# A Helical Minibinder on a Bacteroides Sigma-70 Factor

The surface covered here belongs to an RNA polymerase sigma-70 factor from Bacteroides, the family of proteins that directs RNA polymerase to promoters. It is a largely greasy groove between target helices, edged with charged residues. The binder is a 66-residue minibinder that lays its first and third helices against it.

Target sequence: MDIQEEKQLIILLQLGNKEAFSLLYEQYWERVYNFSRLYISDINLVEDIVQEVFIKLWISREMIHANDSIKSLLFFMARNLIFSHHRKKINEDFYKMTVLQAMAEDSYANVEEEYEAHDLQDFINKLIQELSPRCQEIFNMSRKQNLSYKEIAQSLQISEKTVENQISIALKHLKKNLYLLIMFM

Starting design: MSEREARRKYRRLLRLFRPFLEQFPEFREIVRKMAERIDELTIDGILEGMDDLIDLVLYAAQGIPS

Here is the predicted structure of the unmutated complex.
């Protein structure tokens, strides 16, 4: 499905078009299923998660914009549901091993995906929005205002070490979720 | 997973990450070379390449000028 076809389906979905919903389900259900299977062994629970992701998509349809990435939205919905069932943080080594395991088991190929520079930028921005307000502020001062760690520390009246720690938290959050995105894709 | 499937996923990740990374002139040559060498990589080399792409995105996301 190319970008323009997907945008048209999103517009129709916003209007309550059930055919557009069904086409989006057919396009993405297996991706949600395979992603969930990496973390959940109970096939019935995985099927429930897939259903819940698409129920959430339908319920939230009026809040989706045509320029939003449906892939990112489905990713965040699936991730949140998967990890709410486990309630457990998983370190970077686990994500790398999960990539190796999934590559050994995955026989399905999704070959017709197209991506633009703004899609990854939007994904990164949404991940930053999940950080604490203080962490977001410090990361954005470094990224968007081009301030040094020293300048950030002086502006906020905190130590440079505190700035470094908050940037590290942000980068770990991004890295973890970029590994998860690889597994979703 | 076969090397063919791993290589296919790596190409997809390059399609995702490359447009973002190429906005930064310092990463254009690195990304171009990674794309050119896909067919030379073993499965371990592909997995390391995916990790390297993530590290490049993290570096670019910090907005640090060169």
């Amino acid at each position: 499905m190319d970008i323009q076809e997907e945008k048209q389906l999103i517009i129709l979905l916003q209007l309550g078009n059930k055919e557009a919903f069904s086409l989006l389900y057919e396009q993405y259900w297996e991706r949600v299923y395979n992603f969930s299977r990496l973390y959940i062994s109970d096939i019935n629970l995985v099927e429930d998660i897939v259903q819940e992701v698409f129920i959430k998509l339908w319920i939230s349809r009026e809040m989706i914009h045509a320029n939003d990435s449906i892939k990112s939205l489905l990713f965040f919905m699936a991730r949140n549901l998967i990890f709410s069932h486990h309630r457990k943080k998983i370190n970077e080594d686990f994500y790398k091993m999960t990539v190796l395991q999934a590559m050994a088991e995955d026989s399905y190929a999704n070959v017709e995906e197209e991506y633009e520079a703004h899609d990854l930028q939007d994904f990164i921005n949404k991940l930053i929005q999940e950080l604490s307000p203080r962490c977001q502020e410090i990361f954005n001062m470094s990224r968007k205002q081009n301030l040094s760690y020293k300048e950030i520390a002086q502006s906020l009246q905190i130590s440079e070490k505190t700035v470094e720690n908050q940037i590290s938290i942000a980068l770990k959050h991004l890295k973890k979720n970029l590994y998860l995105l690889i597994m979703f894709m | 997973m076969s090397e063919r499937e791993a290589r296919r996923k790596y190409r997809r990740l390059l399609r995702l990450f490359r447009p973002f990374l190429e906005q930064f002139p310092e990463f254009r040559e690195i990304v171009r070379k990674m794309a050119e060498r896909i067919d030379e990589l073993t499965i371990d080399g592909i997995l390391e390449g995916m990790d390297d792409l993530i590290d490049l995105v993290l570096y670019a996301a910090q907005g640090i000028p060169s």

On the target, Leu120, Ile124, Leu171, Leu174, Leu178 and Ile182 supply much of the greasy surface, while Lys175 and Arg143 offer positive charge and Asp106 negative charge. In the starting design, binder residues Leu13, Leu16, Phe17 and Phe20 on helix 1 and Met50, Ile54, Val57 and Leu58 on helix 3 cover the groove. Binder Asp51 forms salt bridges with target Lys96, and Asp55 with target Lys175.

Every structure here is a computer prediction, and every verdict on binding is read from those predictions, not from an experiment.

Each step below makes its replacements in the working design, which at first is the starting design. Try to answer each question before reading on.

1. On helix 3, what do threonine in place of Val57 and tyrosine in place of Leu58 do together? Result: this version is expected to be a much weaker binder, so the working design stays as it was. Val57 rests on target Leu120 and Leu178, and Leu58 on Leu171, Leu174, Lys175 and Leu178. With the replacements, the prediction no longer settles on a dependable placement, so new contacts cannot be read. A likely reason is that both replacements bring a polar hydroxyl to a greasy surface, though the two effects are not separated.

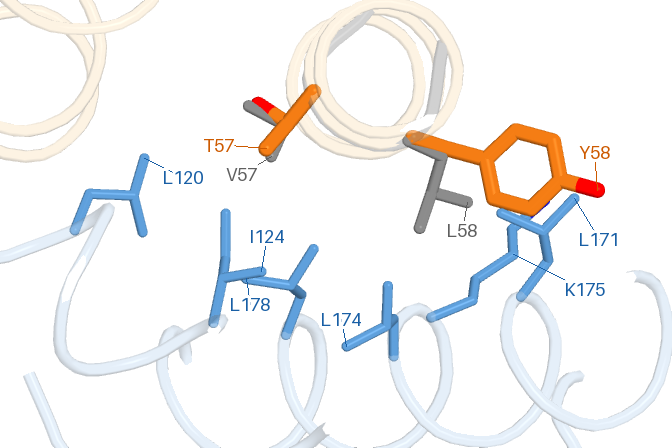
Tyrosine in place of Leu58 and threonine in place of Val57, laid onto the earlier design's pose, with target Leu120, Ile124, Leu171, Leu174, Lys175 and Leu178; old side chains are gray, new ones orange and target residues blue. The close-ups each come from a single predicted structure, whose polar contacts are dashed; some don't hold up in repeat predictions, and the text doesn't count them.

2. Helix 1 now takes methionine in place of Ala6 and tyrosine in place of Phe17. Does the pair help? Result: predicted affinity decreases greatly, and neither replacement is kept. Ala6 touches target Met103, and Phe17 lies against Leu120. The model gives no trustworthy position for the new side chains. Tyrosine keeps the ring of phenylalanine but adds a polar group, which may suit this greasy spot poorly; the larger side chain at position 6 could also contribute.

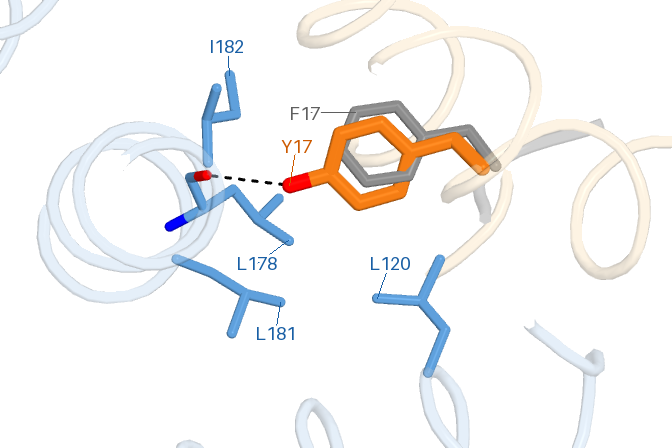
Tyrosine in place of Phe17, with target Leu120, Leu178, Leu181 and Ile182.

3. What follows from isoleucine in place of Phe17 and aspartate in place of Phe20, both on helix 1? Result: the pair is expected to make a much weaker binder, and the working design is unchanged. Phe17 contacts target Leu120, while Phe20 covers Leu120, Gln121 and Ile124. Once again the predicted complex is too uncertain to show what replaces those contacts. Aspartate puts a negative charge where a greasy ring was, a plausible source of trouble, but the loss of the ring at position 17 is not ruled out.

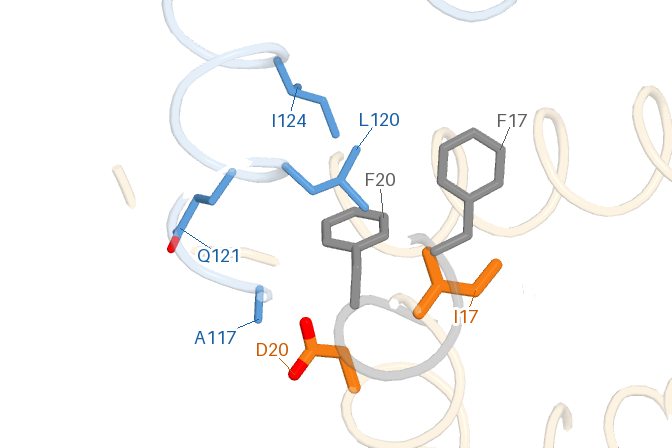
Aspartate in place of Phe20 and isoleucine in place of Phe17, with target Ala117, Leu120, Gln121 and Ile124.

4. Suppose glutamine stands in place of Lys9 and alanine in place of Leu13, again on helix 1. What changes? Result: predicted affinity increases, and both replacements are carried forward. Position 9 still touches target Met103, and position 13 still touches Ile182. Around them, Leu16 and Phe17 both gain contact with Ile182, and Asp51 gains a salt bridge with Lys175, while Val57 loses Leu120. The smaller alanine may leave its neighbors more room at Ile182, but the share owed to glutamine is unknown.

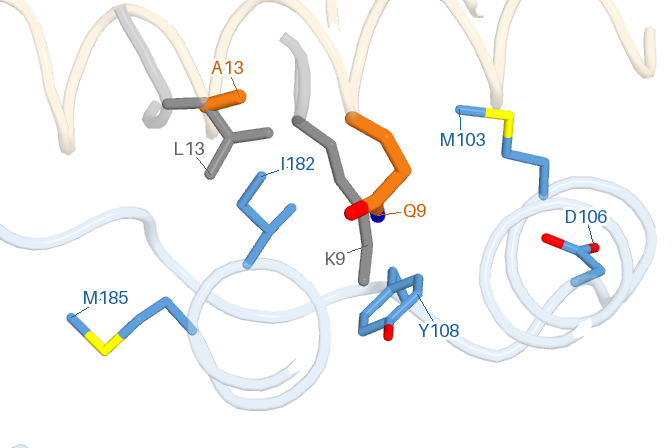
Glutamine in place of Lys9 and alanine in place of Leu13, with target Met103, Asp106, Tyr108, Ile182 and Met185.

5. Can the working design accept tyrosine in place of Leu16 on helix 1 and valine in place of Leu47 on helix 3? Result: predicted affinity is about the same, so the replacements are not adopted. Leu16 contacts target Tyr115, Leu181, Ile182 and Met185; tyrosine keeps all but Ile182 and adds Leu120. Valine, like leucine before it, rests on Leu100. The largely preserved contacts fit the flat outcome.

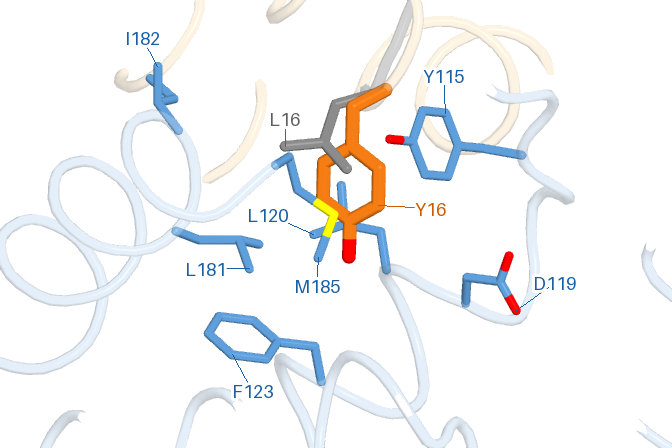
Tyrosine in place of Leu16, with target Tyr115, Asp119, Leu120, Phe123, Leu181, Ile182 and Met185.

6. What if methionine comes in place of Phe17 on helix 1 and tyrosine in place of Met50 on helix 3? Result: this is expected to be a much weaker binder, and the working design stands. Phe17 touches target Leu120, Leu178 and Ile182; methionine keeps the first and last. Tyrosine at position 50 keeps Ile182 but exchanges Val99 for Tyr179. The whole binder shifts, with Met1 and Ala6 reaching Phe76 and Ile43 reaching Ser72, while Leu16 loses Tyr115 and Ile182 and Leu47 loses Leu100. The new contacts apparently do not repay the lost ones.

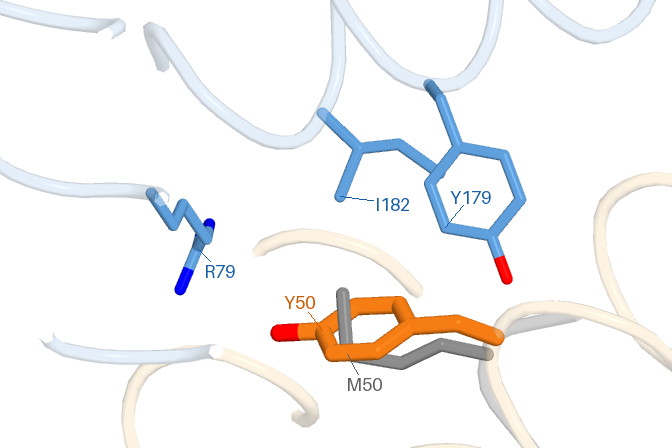
Tyrosine in place of Met50, with the old binder laid onto the new pose and target Arg79, Tyr179 and Ile182.

7. How does the design respond to aspartate in place of Arg8 on helix 1 and phenylalanine in place of Leu58 on helix 3? Result: predicted affinity falls sharply, and the pair is dropped. Arg8 has no lasting contact with the target, whereas Leu58 lies on Leu174, Lys175 and Leu178. The modelled complex loses its reliable placement. Phenylalanine is greasy, so polarity is not the problem at position 58; its bulkier ring may fit less well than leucine, although the charge reversal at position 8 is a rival explanation.

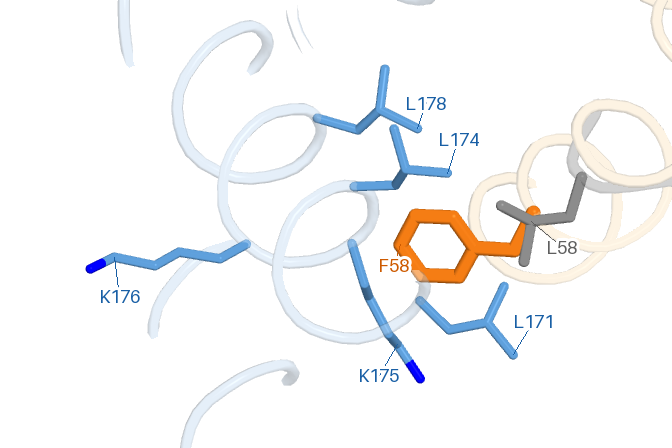
Phenylalanine in place of Leu58, with target Leu171, Leu174, Lys175, Lys176 and Leu178.

8. Two more changes fall on helix 1: glutamine in place of Phe17 and arginine in place of Pro19. What is their effect? Result: a much weaker binder is expected, and the working design does not change. Phe17 spans target Leu120, Leu178 and Ile182, and Pro19 sits on Ala117. No firm new arrangement emerges from the prediction. Glutamine is polar and has no ring, a poor match for three greasy residues, but arginine's charge beside Ala117 may matter too.

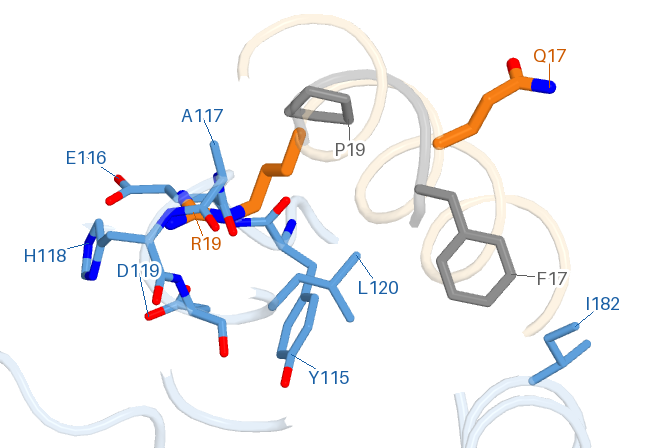
Glutamine in place of Phe17 and arginine in place of Pro19, laid onto the earlier design's pose, with target Tyr115, Glu116, Ala117, His118, Asp119, Leu120 and Ile182.

9. Is anything gained or lost with aspartate in place of Glu5 and isoleucine in place of Leu16 on helix 1? Result: predicted affinity hardly moves, and the earlier residues remain. Glu5 only grazes target Met103, Ala104 and Glu105, and aspartate makes no lasting contact. Isoleucine still covers Tyr115, Ile182 and Met185, losing only Leu181. A similar greasy side chain doing most of the same work is a reasonable explanation.

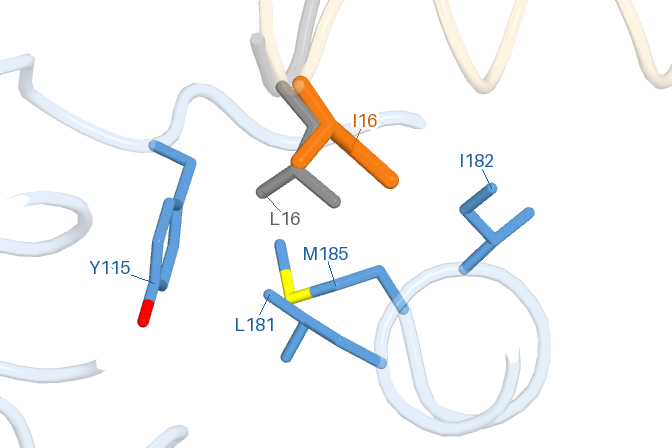
Isoleucine in place of Leu16, with target Tyr115, Leu181, Ile182 and Met185.

10. Aspartate in place of Glu5 is tried again, now beside glycine in place of Gln62 on helix 3. Which way does the balance tip? Result: neither way; predicted affinity is much the same, and the pair is not adopted. Gln62 rests on target Phe139 and Leu171, while glycine, with no side chain beyond a hydrogen, merely brushes Arg143. Aspartate lightly meets Met103. Elsewhere, binder Arg8 gains a salt bridge with target Asp106, which may offset what is lost at position 62.

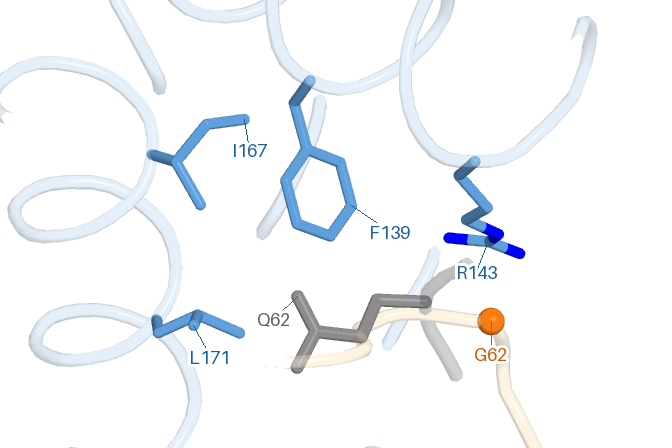
Glycine in place of Gln62, with target Phe139, Arg143, Ile167 and Leu171.

11. What happens with alanine in place of Phe17 on helix 1 and threonine in place of Ile46 on helix 3? Result: predicted affinity drops greatly, so both are left out. Phe17 contacts target Leu120, Leu178 and Ile182, but Ile46 has no steady contact with the target. The new complex has no dependable modelled placement. Alanine is far too small to cover what phenylalanine covers, which probably matters, though threonine could act indirectly.

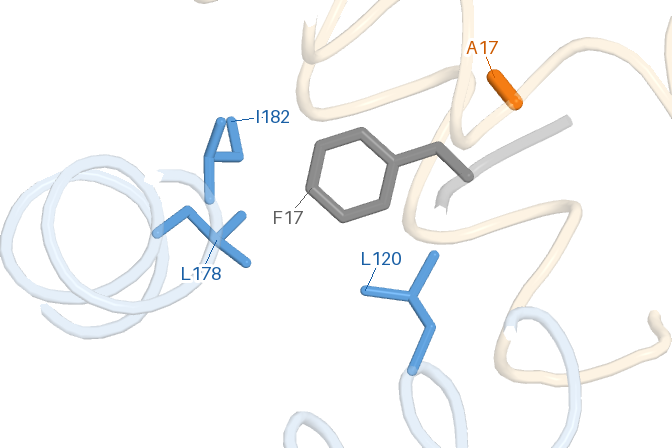
Alanine in place of Phe17, with target Leu120, Leu178 and Ile182.

12. Helix 1 receives leucine in place of Ala13 and methionine in place of Phe20. Better or worse? Result: it is expected to be a weaker binder, and alanine and phenylalanine stay. Leucine touches target Ile182, just as alanine does. Methionine keeps Leu120 but trades Gln121 for Ile124. Nearby, Leu16 loses Leu181 and Ile182, and Phe17 loses Leu178. The bulkier leucine may crowd these neighbors, but the methionine is not cleared of blame.

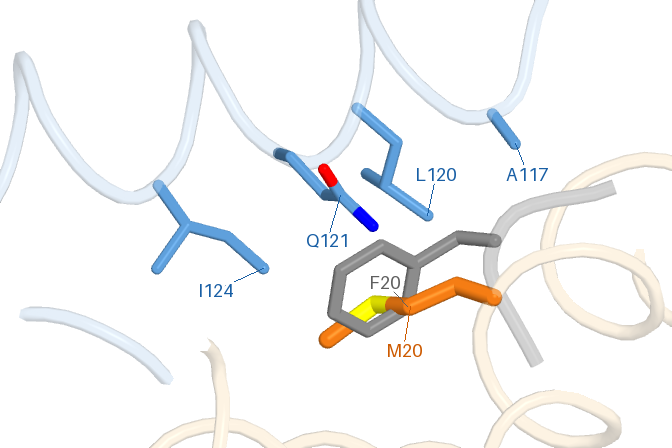
Methionine in place of Phe20, with target Ala117, Leu120, Gln121 and Ile124.

13. Would valine in place of Ala6 and valine in place of Phe20, both on helix 1, serve the design? Result: no; a much weaker binder is expected, and the replacements are discarded. Valine at position 6 still touches target Met103. At position 20, valine keeps Leu120 and swaps Gln121 for Ala117. The binder shifts, and Leu16 loses Ile182 while Gln23 loses Ala117. Valine's smaller size at position 20 may cost coverage, but the listed losses look modest for so large a drop.

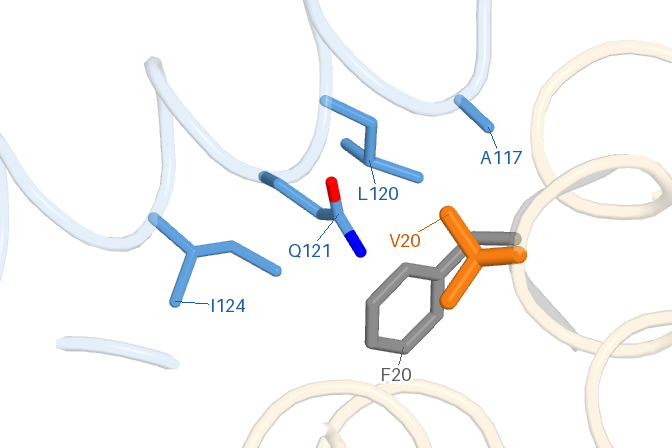
Valine in place of Phe20, with target Ala117, Leu120, Gln121 and Ile124.

14. Consider glutamine in place of Phe20 on helix 1 and phenylalanine in place of Met50 on helix 3. How do they fare? Result: predicted affinity decreases greatly, leaving the working design in place. Glutamine holds target Leu120 but loses Gln121; phenylalanine holds Ile182 but loses Val99. Gln23 also loses Ala117, and Asp51 loses its salt bridge with Lys175. Exchanging a greasy ring for a polar chain at position 20 may contribute, alongside any misfit at position 50.

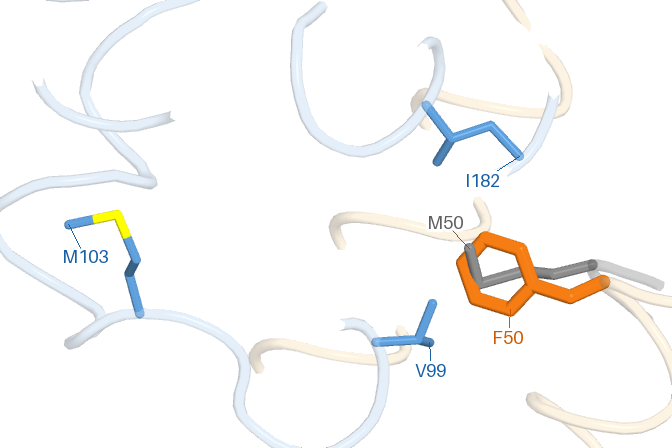
Phenylalanine in place of Met50, with target Val99, Met103 and Ile182.

15. Near the end of the binder, what do glutamate in place of Ala61 on helix 3 and isoleucine in place of Pro65 in the loop bring? Result: this version is expected to be a weaker binder and is not kept. Ala61 touches target Ile124, and its backbone hydrogen-bonds to Arg143. Glutamate keeps Ile124 and forms a salt bridge with Arg143. Position 65 has no steady contact either way. The pose shifts: Pro19 gains Glu116, but Leu16 loses Ile182, Leu47 loses Leu100 and Leu58 loses Leu178. One new charge pair seemingly does not compensate for those greasy contacts.

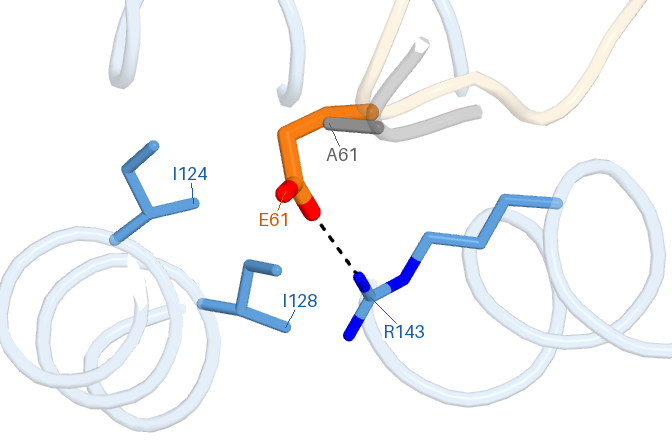
Glutamate in place of Ala61, with target Ile124, Ile128 and Arg143.

16. Helix 3 next takes asparagine in place of Asp55 and valine in place of Ala61. What is the verdict? Result: predicted affinity increases, and both replacements join the working design. Asparagine exchanges the salt bridge with target Lys175 for a hydrogen bond to it. Valine keeps Ile124 and adds Phe139, while the backbone hydrogen bond to Arg143 disappears. Pro19 gains Glu116, and Leu16 loses Ile182. Valine's extra greasy surface is a likely benefit, but the pair was judged together.

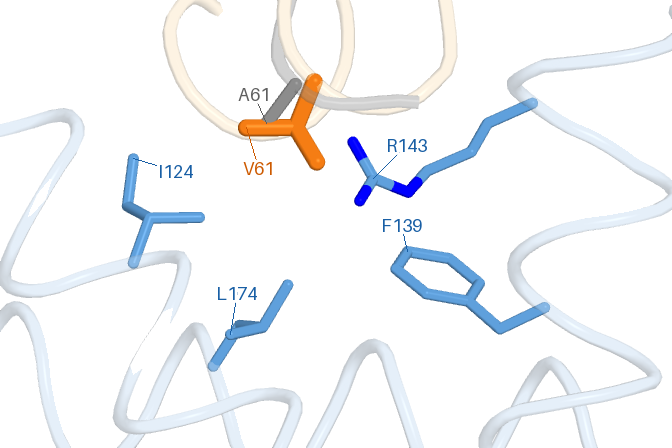
Valine in place of Ala61, with target Ile124, Phe139, Arg143 and Leu174.

17. Lysine returns in place of Gln9 on helix 1, and glutamate comes in place of Ile64 in the final loop. What results? Result: a stronger binder is expected, and both are carried forward. Glutamine touches target Met103; lysine instead rests on Met183 and hydrogen-bonds to its backbone. Ile64 has no steady contact, whereas glutamate forms a salt bridge with Arg143. As the pose shifts, Arg12 gains a hydrogen bond to the backbone of Met185, and Leu16 gains Leu120. Opposite charges at position 64 and Arg143 offer a sensible partial reason.

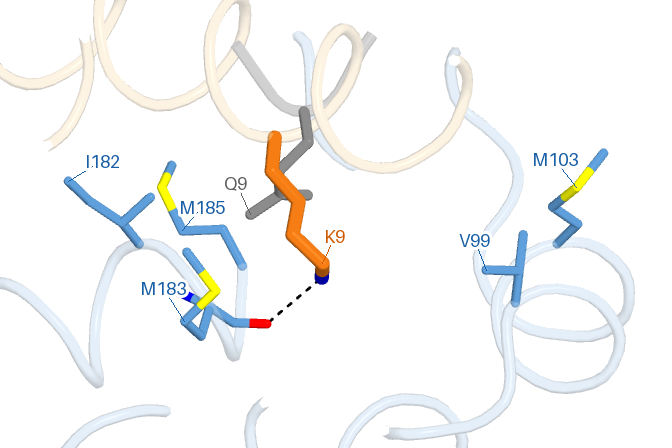
Lysine in place of Gln9, with target Val99, Met103, Ile182, Met183 and Met185.

18. Finally, what do aspartate in place of Lys9 on helix 1 and threonine in place of Ile54 on helix 3 do? Result: predicted affinity decreases, and the working design is retained. Aspartate loses both contacts with target Met183 and only skims Ile182. Threonine keeps Lys175, Leu178 and Tyr179 but loses Ile182. Gln62 gains Phe139, while Leu16 loses Leu120 and Met50 loses Ile182. Aspartate's shorter side chain and opposite charge probably suit this site less well than lysine, but threonine may share the cost.

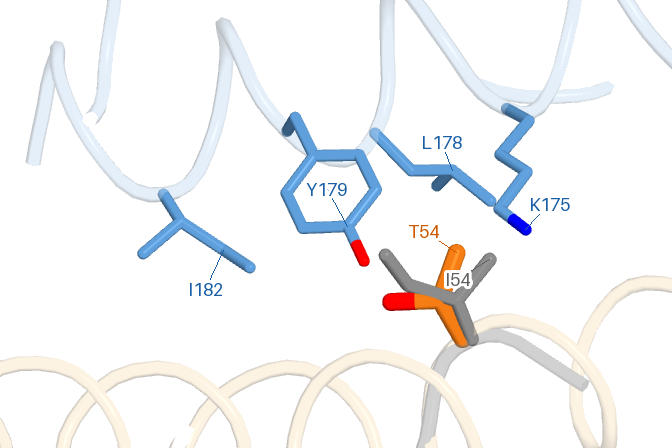
Threonine in place of Ile54, with target Lys175, Leu178, Tyr179 and Ile182.

The best design overall is the one formed in step 17. It differs from the starting design by Ala13, Asn55, Val61 and Glu64, with Lys9 restored, and is expected to be a much stronger binder than the start.

Final design: MSEREARRKYRRALRLFRPFLEQFPEFREIVRKMAERIDELTIDGILEGMDDLINLVLYAVQGEPS

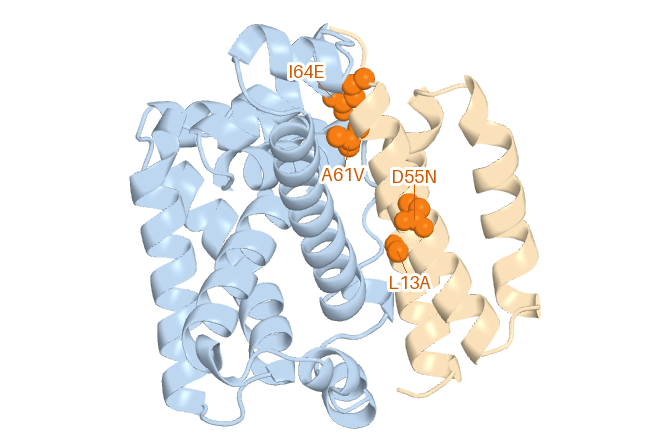
The whole final complex, with the target pale blue, the binder pale orange, and the side chains that differ from the start shown as orange spheres.

What does this target want from a binder? The predictions favor a greasy core. Phe17, against target Leu120, Leu178 and Ile182, is the most consistent case: tyrosine, isoleucine, methionine, glutamine and alanine all accompany large predicted losses, though always beside another replacement. Phe20 also looks best left aromatic over Leu120, Gln121 and Ile124. On helix 3, the predictions favor leucine at position 58 and methionine at 50 over the aromatic rings tried, and they lean toward a greasy residue at 54.

Size matters too. Small alanine at position 13 appears to suit Ile182 better than leucine, and valine at 61 appears to suit Ile124 and Phe139; both readings come from paired replacements. Position 16 is more forgiving, since leucine, isoleucine and tyrosine give similar predictions.

At the rim, charge should match the target: Lys9 for the backbone of Met183, Asp51 for Lys175, and Glu64 for Arg143. A salt bridge alone is not enough, as glutamate at position 61 shows. Avoid placing polar or charged side chains in the greasy groove, and avoid gaining an edge contact at the expense of the core.